Engineer: The target is a rhodanese domain-containing protein from Hyphomicrobiales: MNRRAFLLLAATCSLPRHAEAQTPLPSLSVRETHEAVKAGKLVLVDIRTSEEWADTGVPEGAIKLDMTGSAFEVRLAALKLDHPGKPIALICRTGNRTSTLQKKLAGRGWTNLIDVRGGLLGNPKDKGWLAEGLPVTTYP

The starting antibody Fv is: VH: EVQLVQSGAEVKKPGASVKVSCKASGFTILDFLMHWVRQRPGQGLEWIGWIDAELSQTMFDPKFQGKARITVDASISTAYLELSRLRSDDTAVYYCSRFLGRYWGQGTLVTVSS VL: AVVMTQTPLSLPVTLGQPASISCKSSQSLSSGNGNATLNWFQQRPGQSPKRLIYLASNRTSGVPDRFSGSGSGTDFTLKISRVEAEDLGVYYCWQYDYSSSTFGQGTKLEIK

Structure prediction before any mutation:
């Protein structure tokens, strides 16, 4: 009996989504995201607050949807239905909120969500939208 | 209305430490990087460092590495700058700001004299 | 580390006339996509700094349209189309990324 393979086999019978959560969830760099938005290949959603949008602008082509709003998940689900087959890429300040959100929703059976690494401002590992010089739309 | 309100002026002797506070209102402090800037008498602005409280990450200009500490107490929406081993050339006004500089505190004069 | 060099350091002006302030970085602040992580600040005597321009060319809300920013790569400019008395003070450029940031030395705008 091996420690992890045995647990996964038992959990797969009981918790099949847990086994899927061990597969790396998809992510894109900010530059890859910008190119995919320009090509019409994904829907980009900025999940930050309105104060954050006012501070930096919003990535060009992004839909603004504040994740702190009570209707957030309903509105995100509506976007998925309005764009069948298209991935939804989620962008925040540094990538932390969107990676956490992606994992949470994947664990609840959501699919085709992409984490945008680095967000607007970047983090120690990934450059952000602003540092890559990518276009923004001013807010409001 | 966004406001950053700093603690009052401090007078310190060389070798002492100082802790300046910056209370934020009108926004969630964890959603933004907070940074500190120094201005010595008659001189320009000098960036000290920033804190990302969400990621528990700080960065400093090399001249402040090991001299400055930046912390956030999110429960009272307050950022702090602590400077150690003060010298007379640390006499300056110290500003807090929301990182991209849209909002600034009023400044805190720290005077270091023997 | 990125060095930011402002010229001139002192800029005497006549009220009602244009003014132009240069800021040069030791490294490119754009990857060729147009936006740059460079902001401009104004500091009036005895006051805290105020942000005028972000991302090289975007005016902060409430900043008069006589202020404009431009430039890319290593060369950036702040222009005031018609200097007013309340514009007197010191102007700073500032570059940033997640790892570090640097102010220019400042340009003092003063009456001739």
């Amino acid at each position: 009996m091996n420690r992890r393979a045995f647990l996964l086999l038992a959990a797969t019978c009981s918790l099949p989504r847990h086994a899927e959560a061990q597969t790396p969830l998809p992510s894109l760099s900010v530059r890859e995201t910008h190119e995919a938005v320009k090509a019409g290949k994904l829907v980009l959603v900025d999940i930050r607050t309105s104060e954050e949008w006012a501070d930096t602008g919003v990535p060009e082509g992004a839909i603004k949807l504040d994740m702190t709003g009570s209707a957030f998940e309903v509105r995100l689900a509506a976007l998925k239905l309005d764009h069948p087959g298209k991935p939804i890429a989620l962008i925040c300040r540094t990538g932390n909120r969107t990676s956490t959100l992606q994992k949470k929703l994947a664990g609840r059976g959501w699919t085709n969500l992409i984490d945008v690494r680095g967000g607007l401002l970047g983090n120690p590992k990934d450059k952000g939208w602003l540092a890559e010089g990518l276009p923004v739309t001013t807010y409001p | 209305e966004v406001q950053l309100v700093q603690s009052g002026a401090e007078v310190k002797k060389p070798g002492a430490s100082v802790k300046v506070s910056c209370k934020a209102s009108g926004f969630t402090i964890l959603d933004f990087l907070m940074h500190w800037v120094r201005q010595r008498p008659g001189q320009g602005l000098e960036w000290i460092g920033w804190i990302d409280a969400e990621l528990s990450q700080t960065m400093f200009d090399p001249k402040f590495q090991g001299k400055a500490r930046i912390t956030v107490d999110a429960s009272i929406s307050t950022a702090y700058l602590e400077l150690s081993r003060l010298r007379s050339d640390d006499t300056a006004v110290y500003y807090c700001s929301r990182f991209l500089g849209r909002y600034w505190g009023q400044g805190t004069l720290v005077t270091v004299s023997s | 580390a990125v060095v930011m060099t402002q010229t001139p350091l002192s800029l005497p002006v006549t009220l009602g006339q244009p003014a132009s302030i240069s800021c040069k970085s030791s490294q490119s602040l754009s990857s060729g996509n147009g936006n740059a992580t460079l902001n401009w600040f104004q500091q009036r005597p005895g006051q805290s700094p105020k942000r005028l321009i972000y991302l090289a060319s975007n005016r902060t809300s409430g900043v008069p349209d006589r202020f404009s920013g431009s430039g890319s790569g290593t060369d950036f400019t702040l222009k005031i189309s018609r200097v007013e008395a309340e514009d007197l003070g010191v102007y700073y450029c500032w570059q940033y990324d997640y790892s570090s940031s640097t102010f220019g030395q400042g340009t003092k705008l003063e009456i001739k």

Analyst: All structures and outcomes here are computed predictions, not experimental measurements.

Engineer: Numbering each chain sequentially, what does heavy-chain L33->Y do?

Analyst: It scores far below the parent sequence. The leucine rests against target L121, while the mutant has no reliable predicted placement. A rigid aromatic ring may not fit there.

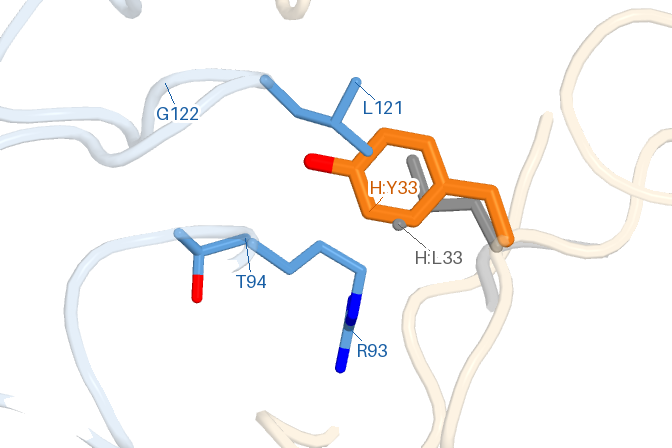
Heavy-chain L33->Y near target R93, T94, L121 and G122, with the old side chain gray, the new one orange and target residues blue. The close-ups each come from a single predicted structure, whose polar contacts are dashed; the description keeps to bonds found in a majority of the models.

Engineer: And heavy-chain E54->Y?

Analyst: That scores far below the parent too. The glutamate forms salt bridges with target R93 and R97 and a hydrogen bond with target N96. The mutant's placement is uncertain, but losing the charge is a likely cause.

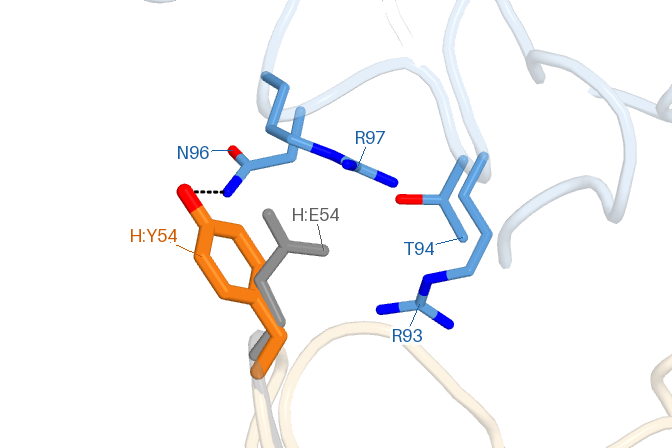
Heavy-chain E54->Y near target R93, N96 and R97.

Engineer: What about heavy-chain R98->H?

Analyst: It falls far below the parent, with no dependable docking. Arginine pairs with target E51 and D55, and the shorter, mostly neutral histidine probably cannot replace those salt bridges.

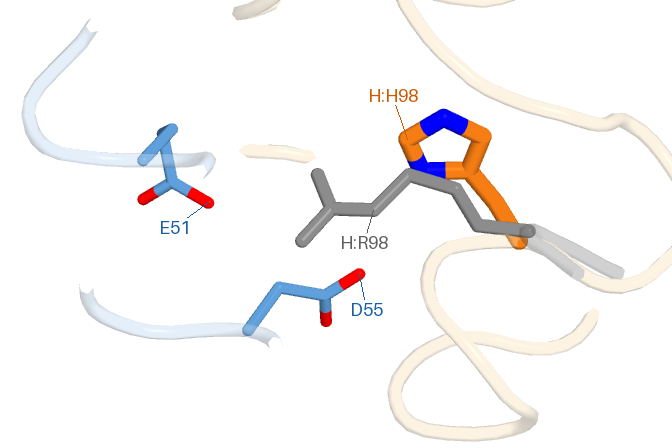
Heavy-chain R98->H overlaid on the parent's pose, near target E51 and D55.

Engineer: How does heavy-chain L30->W + heavy-chain L33->D + light-chain S31->R fare?

Analyst: Far below the parent. Originally, heavy-chain L30's backbone hydrogen-bonds to target R93, heavy-chain L33 meets target L121, and light-chain S31 hydrogen-bonds to target R31 and the target E132 backbone. An acid against leucine may be costly, but the new contacts are unclear and no substitution can be singled out.

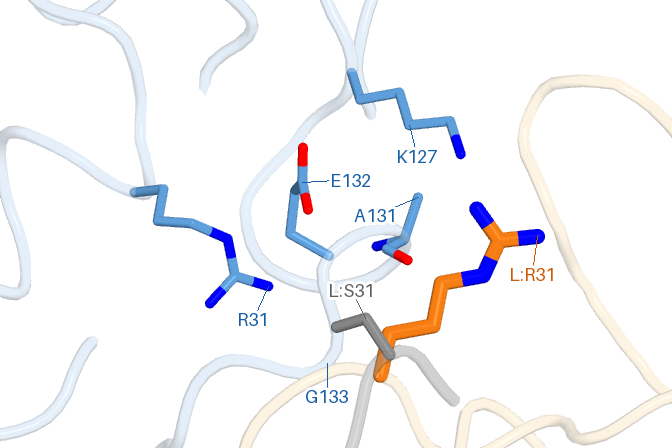
Light-chain S31->R near target R31, K127 and E132.

Engineer: And heavy-chain D52->W + heavy-chain E54->Y + light-chain N58->D?

Analyst: This mutant scores far below the parent and cannot be placed reliably. It removes both acids that pair with target R93, whereas light-chain N58 only grazes target T138. Heavy-chain E54->Y already causes a large drop alone.

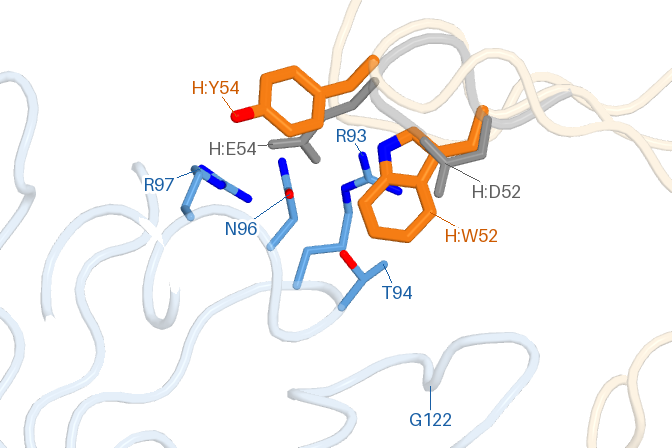
Heavy-chain D52->W + E54->Y overlaid on the parent's pose, near target R93, N96 and R97.

Engineer: What happens with heavy-chain F32->I + heavy-chain Y103->L + light-chain G34->Q?

Analyst: It lands far below the parent, with its geometry unresolved. Heavy-chain F32 lies against target E51, E52 and D55, while the other two only brush target E51 and G133, respectively. Losing the phenylalanine ring may matter most, but that is not isolated.

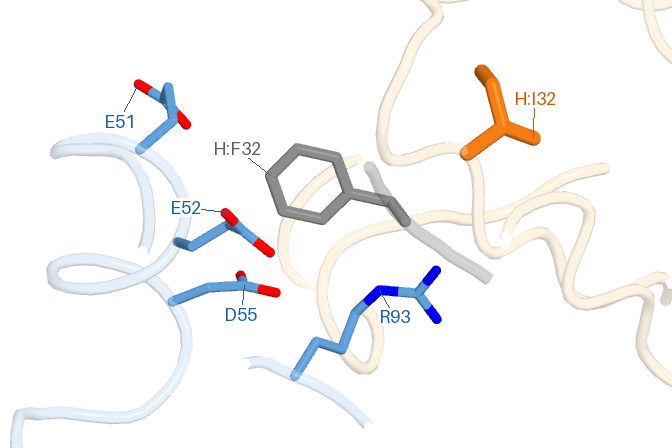
Heavy-chain F32->I overlaid on the parent's pose, near target E51, E52 and D55.

Engineer: And light-chain S31->R + N35->D + L55->G?

Analyst: The score is far below the parent's, with no trustworthy arrangement. Besides the serine, this replaces an asparagine that hydrogen-bonds to the target L134 backbone and a leucine that covers target L130. Any of the three could contribute.

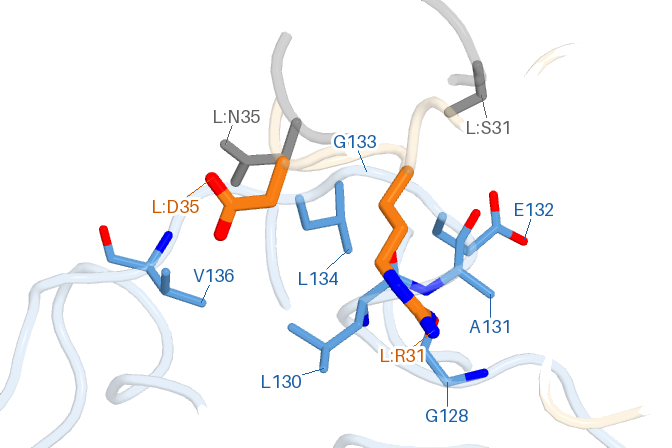
Light-chain S31->R + N35->D overlaid on the parent's pose, near target E132, G133 and L134.

Engineer: What does light-chain S31->Q give?

Analyst: It scores above the parent and becomes the new parent sequence. Serine's hydrogen bonds give way to glancing contacts with target R31, K127 and E132, so the contacts don't explain the gain.

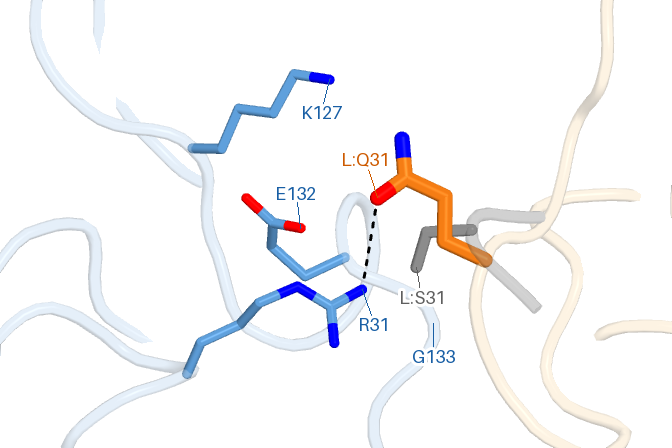
Light-chain S31->Q near target R31, K127 and E132.

Engineer: How about light-chain N33->P?

Analyst: It scores about level and is not kept. Asparagine skims target G133, whereas proline sits against target L134 and P135. Light-chain G34 gains a backbone hydrogen bond with target G133, but light-chain N35 loses its bond to target L134, so the changes may cancel.

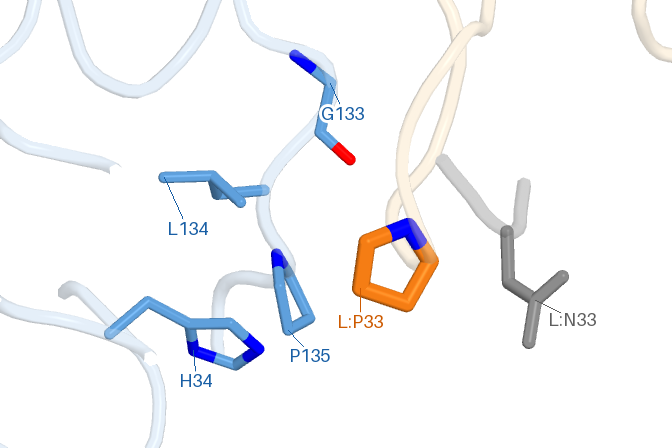
Light-chain N33->P near target G133, L134 and P135.

Engineer: And light-chain Q31->S + T37->Q + N58->F?

Analyst: This scores above the parent, and all three carry forward. Light-chain Q37 keeps threonine's contact with target L130 and adds packing and a hydrogen bond at target A131. Light-chain F58 lies against target V136 and T138, and light-chain N33 now meets target P135. The restored serine makes only faint contacts. Broader packing may explain the gain, though no single substitution can be credited.

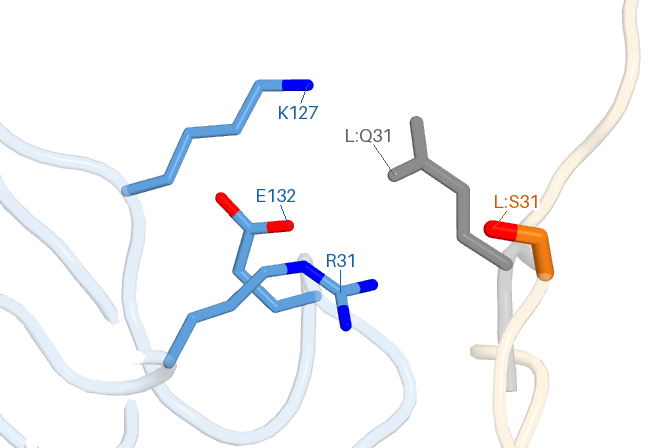
Light-chain Q31->S near target R31, K127 and E132.

Engineer: What about light-chain Y98->F?

Analyst: It scores far below the parent. The ring still covers target G122, N123 and P124, but without the hydroxyl it loses target L121, and light-chain N33 leaves target P135. These modest changes hardly account for so large a drop.

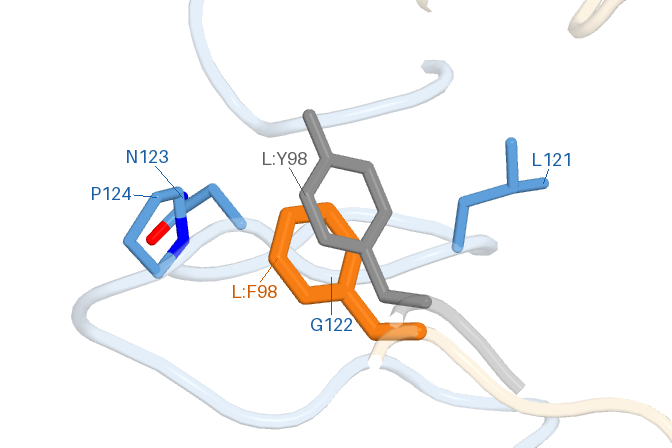
Light-chain Y98->F near target L121, G122, N123 and P124.

Engineer: And heavy-chain L30->F + D52->E + R98->H + light-chain L29->W?

Analyst: Far below the parent, with no reliable placement. The two leucines have little or no target contact, but heavy-chain D52 pairs with target R93, and heavy-chain R98 with target E51 and D55. The histidine, already damaging alone, could be enough.

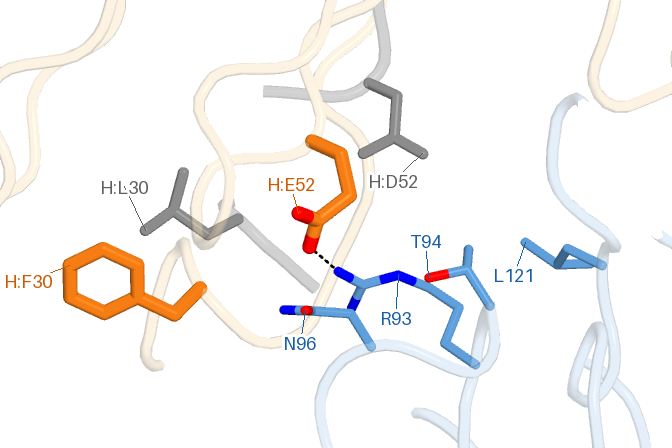
Heavy-chain L30->F + D52->E near target R93, T94, N96 and L121.

Engineer: How does heavy-chain L33->R do?

Analyst: It scores below the parent. Arginine keeps the contact with target L121 but brings positive charge near target R93, a plausible penalty. Heavy-chain E54's hydrogen bond moves from target N96 to T94, heavy-chain L55 shifts from target N96 to N123, and heavy-chain D31 loses its packing against target E52. Light-chain R51 gains a bond to the target D55 backbone.

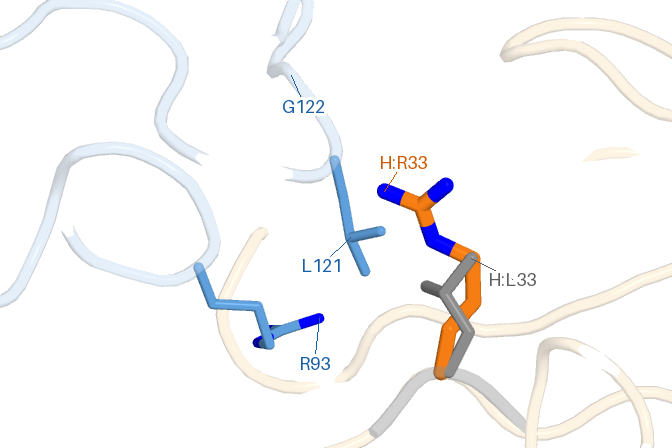
Heavy-chain L33->R near target R93, L121 and G122.

Engineer: And heavy-chain Q57->L?

Analyst: That comes in below the parent. Both side chains touch target P124, and light-chain N33 loses target P135. The local contacts offer no clear reason.

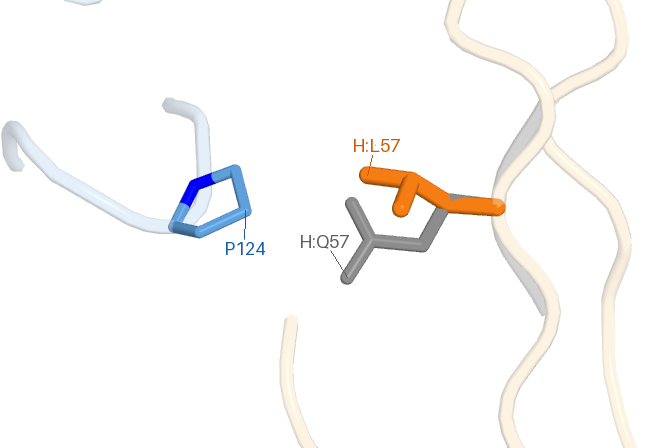
Heavy-chain Q57->L near target P124.

Engineer: What about heavy-chain L33->R + Q57->L + light-chain N33->P + Y98->F?

Analyst: Together they score above the parent and are all kept, although separately three score lower and the proline is neutral on an earlier parent. Heavy-chain R33 remains near target R93, with the same surrounding shifts, but now hydrogen-bonds to the backbones of target L121 and G122. Heavy-chain L57 and light-chain F98 still meet target P124, while light-chain P33 trades target G133 and P135 for L134. The neighbouring substitutions may let the arginine settle against that loop, but the gain belongs to the combination.

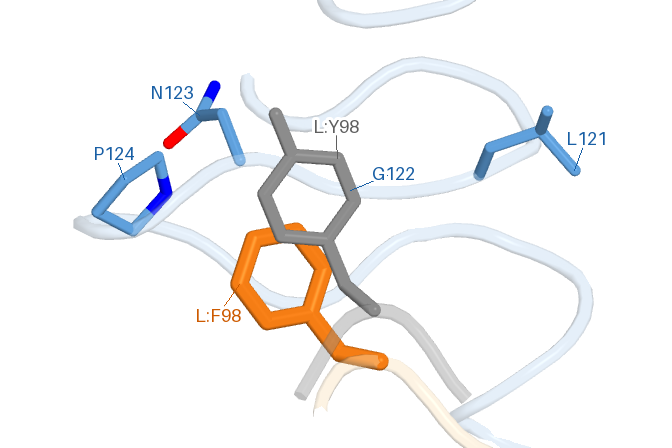
Light-chain Y98->F near target L121, G122, N123 and P124.

Engineer: And light-chain Q37->M?

Analyst: It roughly ties with the parent, so glutamine stays. Both reach target L130, and methionine adds target A131 without evident benefit.

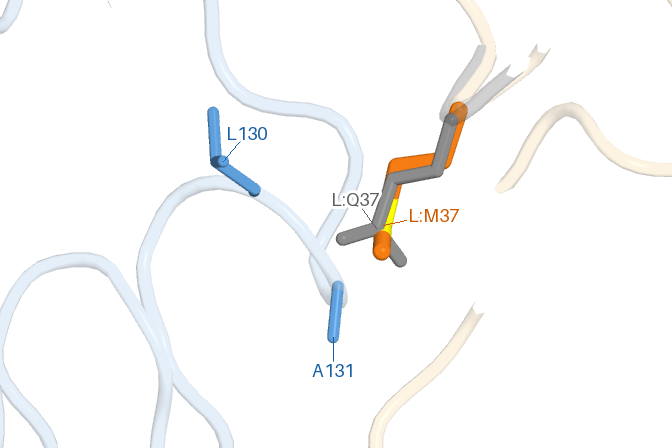
Light-chain Q37->M near target L130 and A131.

Engineer: What does heavy-chain F99->G do?

Analyst: It scores above the parent and is kept. Phenylalanine only grazes target D55 and L121, and glycine just the former. Heavy-chain D31 and E54 gain salt bridges with target R97, and that aspartate regains target E52. Meanwhile, heavy-chain R98 and light-chain R51 lose their bonds to target D55. Removing a bulky ring may let the loops reseat.

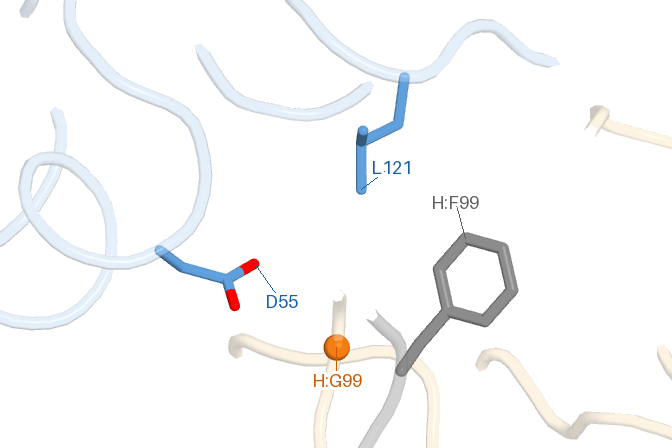
Heavy-chain F99->G near target D55 and L121.

Engineer: Which design is best overall?

Analyst: That mutant, which scores far above the start and has a confidently predicted interface: VH: EVQLVQSGAEVKKPGASVKVSCKASGFTILDFRMHWVRQRPGQGLEWIGWIDAELSLTMFDPKFQGKARITVDASISTAYLELSRLRSDDTAVYYCSRGLGRYWGQGTLVTVSS VL: AVVMTQTPLSLPVTLGQPASISCKSSQSLSSGPGNAQLNWFQQRPGQSPKRLIYLASFRTSGVPDRFSGSGSGTDFTLKISRVEAEDLGVYYCWQYDFSSSTFGQGTKLEIK

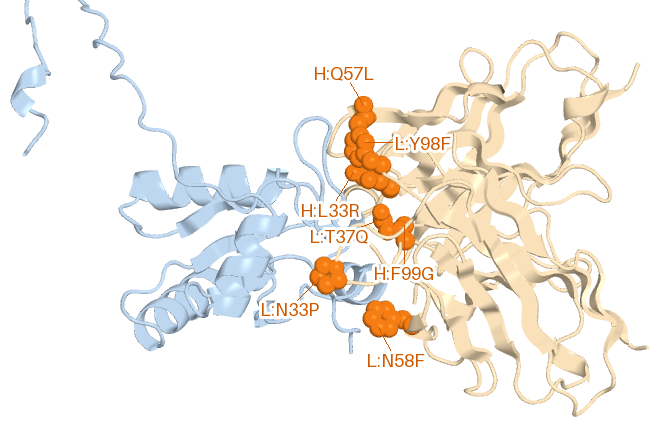
The final complex, with the target pale blue, the binder pale orange and side chains that differ from the start as orange spheres.

Engineer: So what does this target want from a binder?

Analyst: The predictions favor acids at heavy-chain 31, 52 and 54 facing target R93 and R97, with heavy-chain R98 and the heavy-chain F32 ring at the acidic patch around target E51. Along target L121 to P124, they favor heavy-chain R33 and L57 with light-chain F98, introduced together with light-chain P33. Light-chain L55 and a glutamine or methionine at light-chain 37 cover target L130, and light-chain F58 covers target V136 and T138. At heavy-chain 99, glycine is preferred to phenylalanine.

They disfavor tyrosine at heavy-chain 33 or 54, histidine at heavy-chain 98, and making heavy-chain L33->R, heavy-chain Q57->L or light-chain Y98->F alone.